A phenylalanine lies exposed on a strand of the S1 motif domain of polyribonucleotide nucleotidyltransferase from Orientia tsutsugamushi. Its ring belongs to a nonpolar patch bordered by lysines and arginine, and this mixed surface is the target of an antibody Fv.

Target sequence: GDIFDGEVVKVIESGAFIKYVTGRDGFVHISEINDTHIKDINAHVKLGDKVKVKIIGIDHKNRVKLTLR

Starting Fv: VH: QVQLVESGGGVVRPGRSLRLSCAASGFTVNDYVINWVRQAPGKGLEWVAYIVPGDDRKYYRDSVKGRFTISRDDSKNTLYLQMNSLRTEDTAVYYCARFLPDFGTDDSSLADSHVWGLGTTVTVSS VL: DIVMTQSPLSLSVTPGEPASISCRSSQSLLDLDGFSYVDWYLQKPGHSPQLLIYLTLDRFSGVPDRFSGSGSGTEYTLKISRVEAEDVGVYYCMQDGDYYLTFGQGTKLEIK

The predicted pose of the binder on its target:
Amino acid sequence: GDIFDGEVVKVIESGAFIKYVTGRDGFVHISEINDTHIKDINAHVKLGDKVKVKIIGIDHKNRVKLTLR
Amino acid sequence: QVQLVESGGGVVRPGRSLRLSCAASGFTVNDYVINWVRQAPGKGLEWVAYIVPGDDRKYYRDSVKGRFTISRDDSKNTLYLQMNSLRTEDTAVYYCARFLPDFGTDDSSLADSHVWGLGTTVTVSS
Amino acid sequence: DIVMTQSPLSLSVTPGEPASISCRSSQSLLDLDGFSYVDWYLQKPGHSPQLLIYLTLDRFSGVPDRFSGSGSGTEYTLKISRVEAEDVGVYYCMQDGDYYLTFGQGTKLEIK
């Protein structure tokens, strides 16, 4: 539930990769960027953006899922 | 540059054992899920096993459970696939591969790195 | 295990024409967080597979924009807007959202 300071390191159509601690990236799905239905991620998130993120899940392969909400 | 190199394939009789190696360079093997995938001659791709980075959880396709063991040696930056009680249906090219999306590095070029090795051939025949 | 069923298993396409390959999963691949971990690979003759699309719709670096992916739930599609000679090979879908990964059977694409 902790909030992390992160940086957008890659943007793809389905979401963004965020470096949120040294040595760790997580992924924010496009549906987790805000409370609206986003059609174009590039209108909302850019490479290099400084963001605040929360961990919403870690899967069985230790892949970290993040939210910007 | 990221690379995976398989070795240890060969021709063996049914019931024998082989150990495959998957040597990684350009990244730390224990930071990522690395999969073994195989392809029998003229057939499709078939996932075999992976080991979870940072812990000891291992997952195998049902047909190899109890016969194959995946492991990693962090000092050599290498994965292994120990294959016991080999059967003719295990005949295949064996690849190791790192799939996307791939989390857990602070180098963004490595977060987008998709890597397959060139494969090593295992032939099980009497 | 989640079964991935491709159709067609074979395609013969005139250069410059579109192609479409579908993949059906035996259960929904859409997780509660909105992820569908579906990849598309091309294996050219004599080569290791190469990634085209991951996360259902995202093109891997260097993949031409004539390749696109779509789908949700149990139905997933790879489209090639204009087939070129270099596109010959076997296409595989793969799911990576379960404990066990599974590939489709493959679709062989040939030039007519």
């Amino acid at each position: 539930g902790d909030i992390f300071d992160g940086e957008v390191v890659k943007v793809i159509e389905s979401g963004a990769f965020i470096k949120y601690v040294t040595g760790r990236d997580g992924f924010v799905h496009i549906s987790e960027i805000n409370d609206t239905h986003i059609k174009d991620i590039n209108a909302h998130v850019k490479l290099g953006d400084k963001v605040k993120v929360k961990i919403i899940g870690i899967d069985h392969k230790n892949r970290v899922k993040l939210t910007l909400r | 540059q990221v690379q995976l190199v398989e070795s240890g394939g060969g021709v063996v009789r049914p019931g024998r054992s082989l150990r495959l190696s998957c040597a990684a360079s350009g990244f730390t093997v224990n930071d990522y899920v690395i999969n073994w995938v195989r392809q029998a001659p003229g057939k499709g791709l078939e996932w075999v096993a992976y080991i979870v980075p940072g812990d000891d959880r291992k997952y195998y396709r049902d047909s190899v459970k109890g016969r194959f063991t995946i492991s990693r040696d962090d000092s050599k930056n290498t994965l292994y696939l120990q294959m016991n009680s080999l059967r003719t249906e295990d005949t295949a090219v064996y690849y190791c591969a790192r799939f996307l999306p791939d989390f857990g590095t602070d180098d963004s070029s490595l977060a987008d790195s998709h890597v397959w090795g060139l494969g090593t051939t295992v032939t099980v025949s009497s | 295990d989640i079964v991935m069923t491709q159709s067609p298993l074979s395609l013969s396409v005139t250069p410059g024409e579109p192609a479409s390959i579908s993949c059906r999963s035996s259960q929904s691949l859409l997780d509660l967080d909105g992820f569908s971990y579906v990849d598309w690979y091309l294996q050219k003759p004599g080569h290791s597979p190469q990634l085209l699309i991951y996360l259902t719709l995202d093109r891997f670096s260097g993949v031409p924009d004539r390749f696109s992916g779509s789908g949700s739930g149990t139905e997933y599609t790879l489209k090639i807007s204009r087939v070129e000679a270099e596109d010959v090979g076997v296409y595989y879908c793969m799911q990576d959202g379960d404990y066990y990964l599974t590939f489709g059977q493959g679709t062989k694409l040939e030039i007519k």

Every structure described here is modelled, and every gain, loss or neutral effect is a computed estimate rather than a measurement. Binder residues are marked HC (heavy chain) or LC (light chain), and unmarked residues belong to the target. Numbering runs sequentially along each chain. Each design is made from, and compared with, the best so far, called the reference, which at first is the starting Fv.

## Design 1: HC 105 and LC 58

The replacements are HC Thr105→His/LC Asp58→Val. The threonine only grazes Gly23 and Asp25. The aspartate lies against Ile12, Glu13 and Ser14, hydrogen bonding to the backbone of the latter two and to the Ser14 hydroxyl.

The pair is computed to be unfavorable and is dropped. No reliable pose emerges. Valine cannot accept the aspartate's hydrogen bonds, a plausible cause, although the histidine may also contribute.

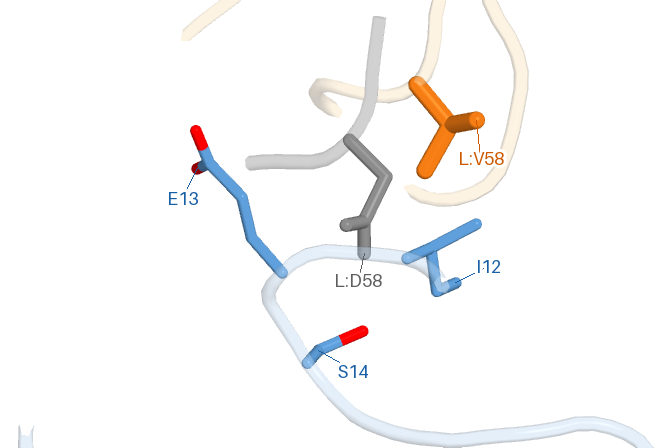
LC Asp58→Val beside Ile12, Glu13 and Ser14, with the old side chain gray, the new one orange and target residues blue. The close-ups each come from a single predicted structure, whose polar contacts are dashed; the description keeps to bonds found in a majority of the models.

## Design 2: HC 108 and LC 99

In HC Ser108→Trp/LC Tyr99→Thr, the outgoing serine touches Val9 and the tyrosine rests on His60.

Predicted binding is essentially unchanged, so the reference stays. Both new residues keep the same partners, while LC Asp33 loses its packing against Lys65. Neither contact seems to demand a particular side-chain size.

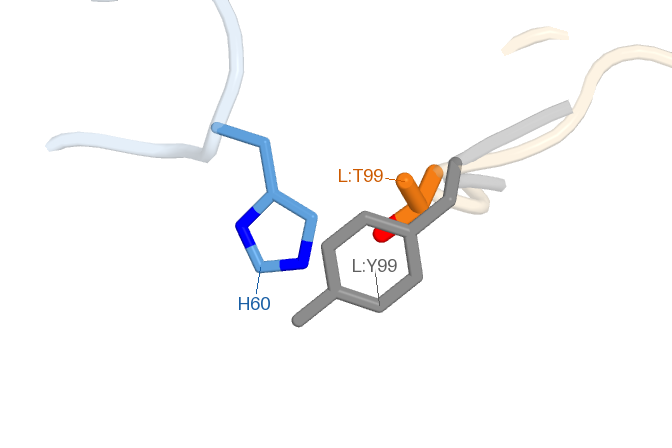
LC Tyr99→Thr beside target His60.

## Design 3: LC 34 and LC 97

LC Gly34→Pro/Gly97→Asp replaces two glycines. The first hydrogen bonds through its backbone to His29, and the second brushes His60.

The pair is predicted to be tolerated, without gain, and is not kept. The proline loses the His29 bond and only skims Lys65, and the aspartate stays marginal to His60. LC Asp31 also loses its salt bridge to Lys65, and LC Asp33 nears the like-charged Asp59. The contacts do not explain why this costs so little.

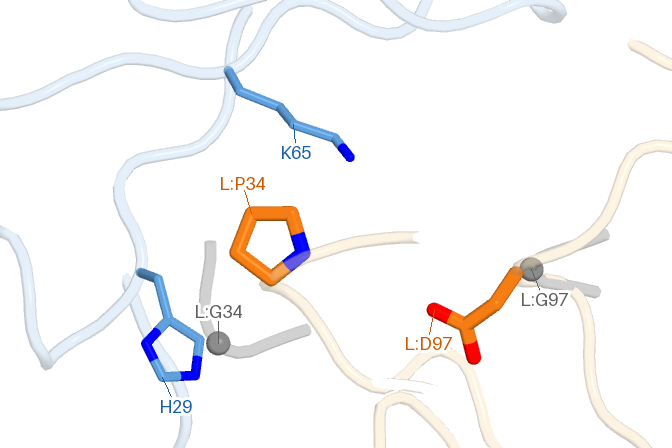
LC Gly34→Pro/Gly97→Asp with target His29 and Lys65.

## Design 4: LC 33

LC Asp33→Ala removes a side chain that lies against Ile56 and Lys65 and forms a salt bridge with the lysine.

The effect is computed to be neutral, and the reference stands. Alanine still touches both residues, and HC Phe103 gains contact with Gly26. The salt bridge appears dispensable, perhaps because LC Asp31 also pairs with Lys65.

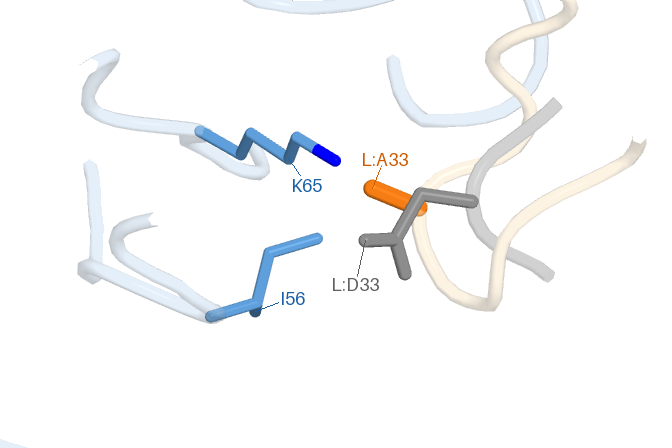
LC Asp33→Ala with target Ile56 and Lys65.

## Design 5: LC 58 and LC 101

LC Asp58→His/Leu101→Thr alters the aspartate bonded to Glu13 and Ser14, along with a leucine that scarcely reaches Lys61.

This design is a poorer predicted binder and is set aside. The threonine hydrogen bonds to Lys61, but the histidine retains only the Ile12 contact, and LC Leu57 parts from Ser14. The losses at the Glu13–Ser14 loop probably outweigh the new bond.

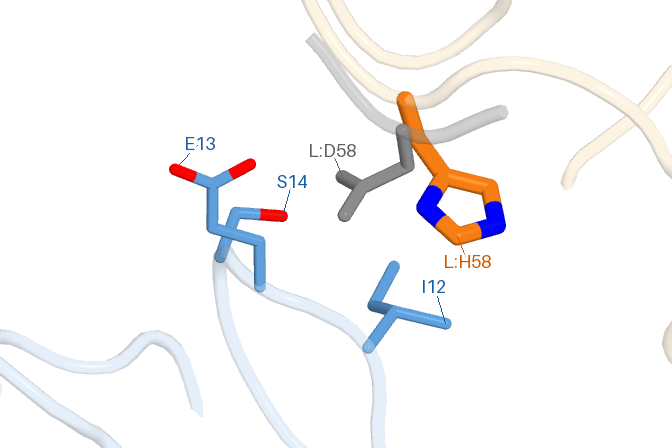
LC Asp58→His with target Ile12, Glu13 and Ser14.

## Design 6: LC 54

LC Tyr54→Val shortens a framework residue that leans on Ile12.

The replacement is expected to hurt, so the tyrosine stays. The complex cannot be modelled with confidence. A small branched side chain presumably fails to cover Ile12, or to support neighboring binder loops, as the aromatic ring does.

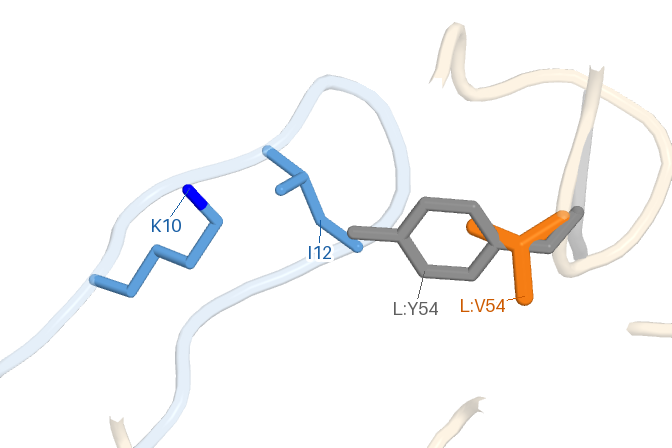
LC Tyr54→Val with target Lys10 and Ile12.

## Design 7: HC 50 and LC 58

HC Tyr50→Gln/LC Asp58→Gln exchanges a ring lying against Lys61 and the carboxylate that holds the Glu13–Ser14 loop.

This Fv is predicted to bind far more weakly and is discarded. It yields no trustworthy pose. Disturbing two separate parts of the interface may account for the large loss, but their shares are unknown.

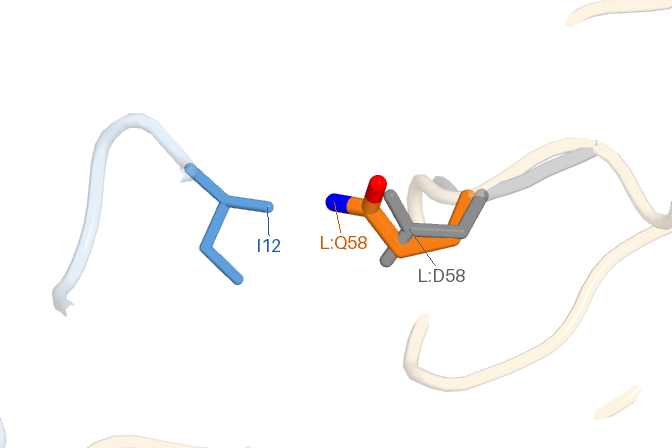
LC Asp58→Gln near target Ile12, with the old binder laid onto the new pose.

## Design 8: LC 37 and LC 99

LC Tyr37→Phe/Tyr99→Pro replaces tyrosines that touch Arg63 and His60, respectively.

The combination is predicted to be advantageous and becomes the reference. Both contacts persist, LC Leu55 now reaches Ser14, and LC Asp98 gives up a backbone hydrogen bond to His60. Removing a hydroxyl may make the ring easier to bury, and proline may stiffen CDR-L3, but neither replacement can be credited alone.

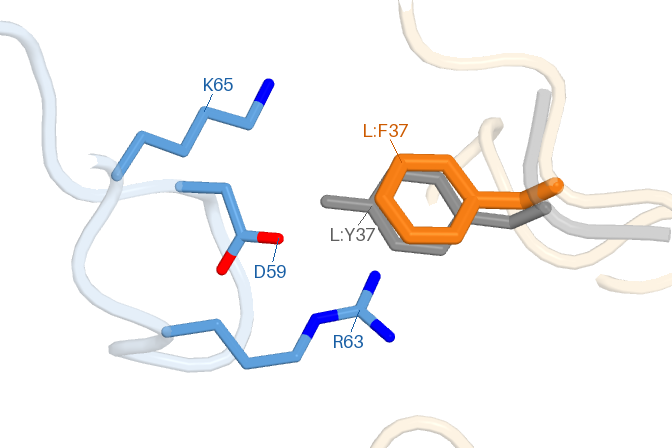
LC Tyr37→Phe with target Asp59, Arg63 and Lys65.

## Design 9: HC 57 and LC 96

In HC Arg57→Ile/LC Asp96→Leu, the outgoing arginine hydrogen bonds to Asn62 and the His60 backbone. The aspartate forms salt bridges with Lys61 and Arg63, and its backbone also bonds to Arg63.

Together they are predicted to be damaging, and neither is kept. The pose shifts: the isoleucine has no stable partner, while the leucine meets Lys61 and bonds through its backbone to His60. Hydrocarbon side chains seem a poor match for this polar, basic turn.

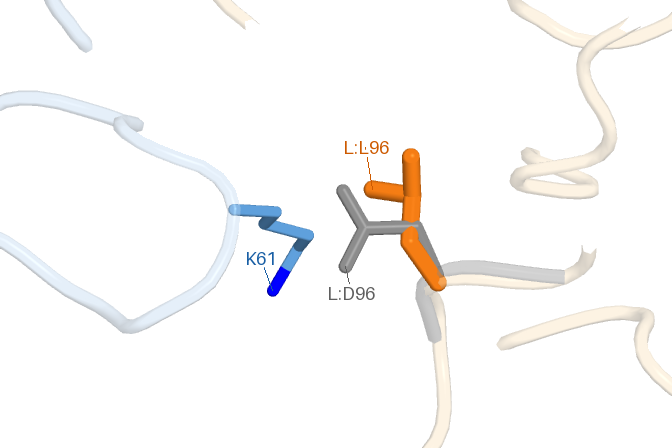
LC Asp96→Leu near target Lys61, with the old binder laid onto the new pose.

## Design 10: HC 108

HC Ser108→Tyr enlarges the CDR-H3 residue that touches Val9.

It is expected neither to help nor to hurt, and the serine remains. Like tryptophan earlier, tyrosine contacts Val9 and finds no new partner, so the extra bulk probably adds little useful burial.

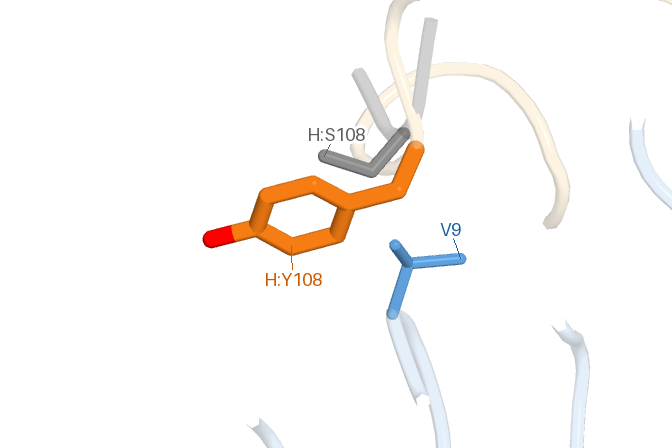
HC Ser108→Tyr beside target Val9.

## Design 11: HC 107 and LC 96

HC Asp107→Ser/LC Asp96→Asn removes two negative charges, one in glancing contact with Asp25 and the other paired with Lys61 and Arg63.

The design is an equivalent predicted binder, leaving the reference in place. The serine backbone bonds to Asp25. The asparagine loses the salt bridges but hydrogen bonds to Lys61, and its backbone bonds to both basic residues. Hydrogen bonding may suffice at LC 96, unless the serine is masking a loss.

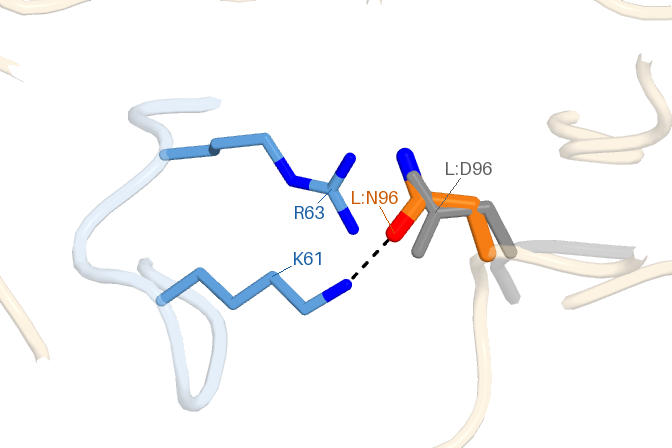
LC Asp96→Asn with target Lys61 and Arg63.

## Design 12: LC 58

LC Asp58→Glu adds a methylene to the side chain bonded to Glu13 and Ser14, preserving its charge.

Weaker binding is predicted, and the aspartate is retained. Glutamate keeps the hydrogen bonds, but LC Tyr54 loses Ile12, and LC Leu55 loses Ser14 and Phe27. The longer side chain apparently holds its neighbors away from the target, suggesting that length matters as well as chemistry.

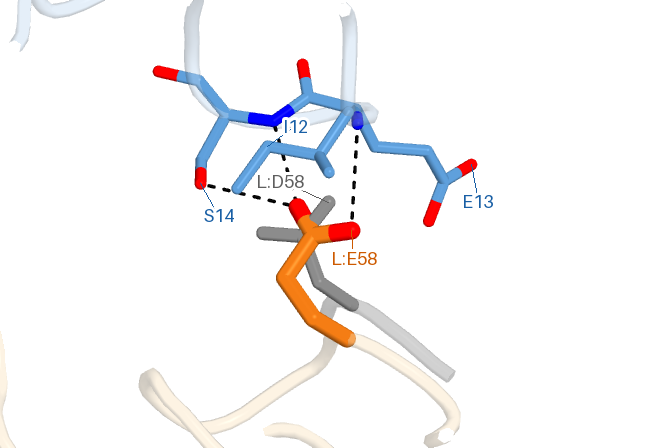
LC Asp58→Glu with target Ile12, Glu13 and Ser14.

## Design 13: LC 101

LC Leu101→Asp puts an acid in place of the leucine at the fringe of Lys61.

The resulting Fv is predicted to bind more tightly and becomes the reference. The aspartate forms a salt bridge with Lys61. The backbones of LC Asp96 and LC Asp98 gain bonds to Lys61 and His60, respectively, although HC Pro101 leaves Phe17. The gain belongs to this single replacement, most likely because it supplies a countercharge for the lysine.

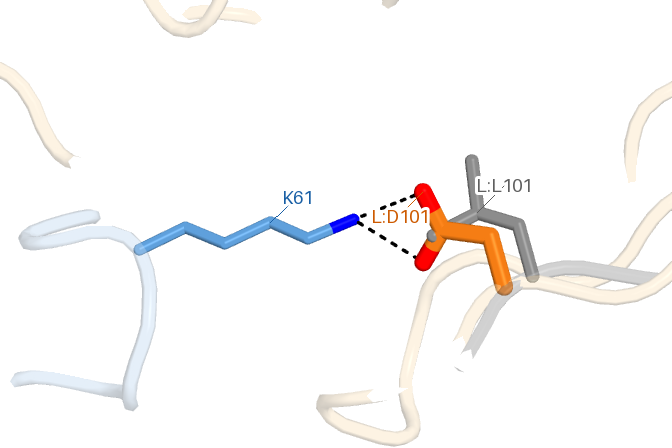
LC Leu101→Asp beside target Lys61.

## Design 14: LC 35

LC Phe35→Gln substitutes an amide for a ring nestled among Phe27, His29 and Lys65.

The change is computed to be unfavorable and is not carried forward. Glutamine touches and hydrogen bonds to His29 but loses Phe27 and Lys65, and LC Asp33 no longer rests against Ile56 or Lys65. The new polar contact seems not to repay the lost nonpolar packing.

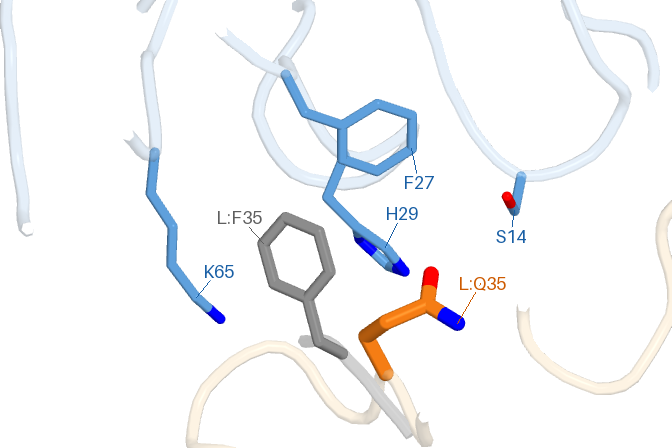
LC Phe35→Gln with target Ser14, Phe27, His29 and Lys65.

## Design 15: LC 33 and LC 35

LC Asp33→Ala/Phe35→Ile replaces the aspartate that touches Ile56 and pairs with Lys65, together with the ring that meets Phe27, His29 and Lys65.

This is a better predicted binder, adopted as the reference. Both new side chains keep those packing partners, without the salt bridge. HC Tyr59 gains His60 and HC Pro101 regains Phe17, while HC Val52 loses Lys61 and LC Leu55 loses Ser14. Alanine alone is neutral in an earlier reference, which hints that isoleucine fits better here, though the gain may require both.

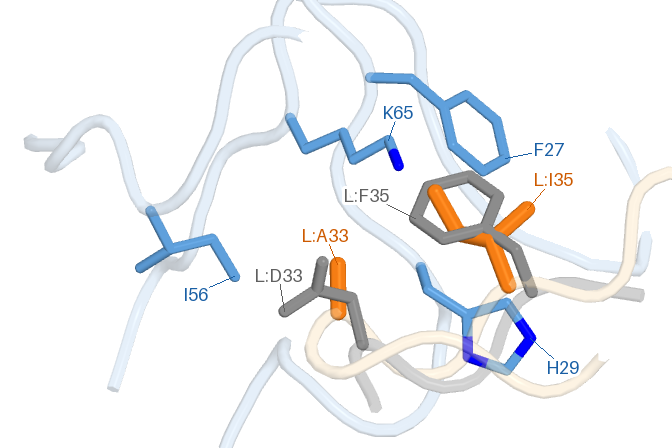
LC Asp33→Ala/Phe35→Ile with target Phe27, His29, Ile56 and Lys65.

## Design 16: HC 59 and LC 34

HC Tyr59→Thr/LC Gly34→Thr changes the ring now resting on His60 and the glycine whose backbone bonds to His29.

The pair is expected to hurt, and the reference holds. HC Thr59 makes no lasting contact, and LC Thr34 loses the His29 bond and merely grazes Lys65. That bond also vanishes without penalty in design 3, so the missing His60 contact or strain from threonine in the light-chain loop is a likelier cause.

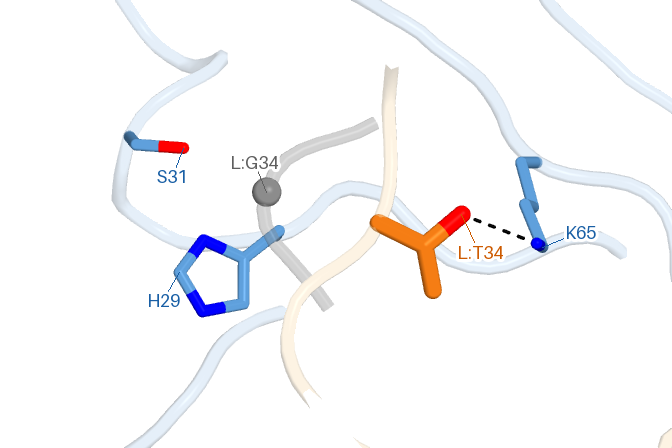
LC Gly34→Thr with target His29, Ser31 and Lys65.

## What the target asks of a binder

The best overall is design 15, a far better predicted binder than the starting Fv. It carries LC Asp33→Ala/Phe35→Ile/Tyr37→Phe/Tyr99→Pro/Leu101→Asp with an unchanged heavy chain, and its interface is confidently modelled.

Final Fv: VH: QVQLVESGGGVVRPGRSLRLSCAASGFTVNDYVINWVRQAPGKGLEWVAYIVPGDDRKYYRDSVKGRFTISRDDSKNTLYLQMNSLRTEDTAVYYCARFLPDFGTDDSSLADSHVWGLGTTVTVSS VL: DIVMTQSPLSLSVTPGEPASISCRSSQSLLDLAGISFVDWYLQKPGHSPQLLIYLTLDRFSGVPDRFSGSGSGTEYTLKISRVEAEDVGVYYCMQDGDPYDTFGQGTKLEIK

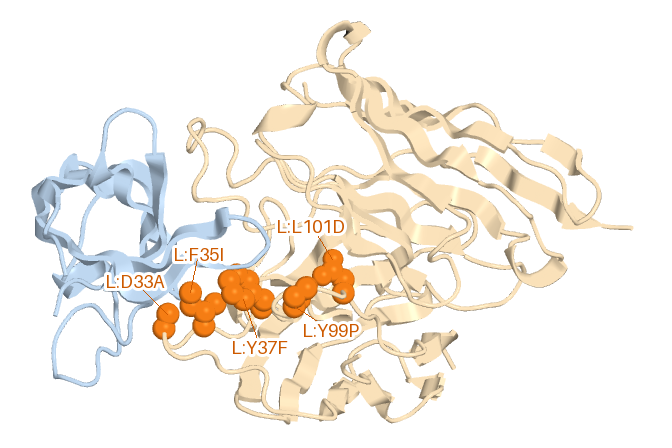
The final complex, with the target pale blue, the binder pale orange and side chains that differ from the start as orange spheres.

Over the nonpolar patch, the predictions favor hydrophobic cover: LC Ile35 on Phe27 and the ring of LC Tyr54 on Ile12. HC Phe103 also spans Phe17 and Phe27, although it is never varied. Beside Ile56 and Lys65, alanine suffices at LC 33, with LC Asp31 supplying the countercharge.

Around Lys61 and Arg63, they favor an acid at LC 101 and, less certainly, hydrogen-bonding side chains at LC 96 and HC 57. LC Phe37 and LC Pro99 are favored as a pair, and HC Tyr50 and HC Tyr59 seem worth keeping against Lys61 and His60. At the Glu13–Ser14 loop, the short carboxylate of LC Asp58 is preferred, since every design that replaces it is a poorer predicted binder.

The predictions argue against lengthening LC 58, shrinking LC 54 to valine, placing a polar amide at LC 35, or making HC 57 and LC 96 both nonpolar. Extra bulk facing Val9 brings no expected benefit.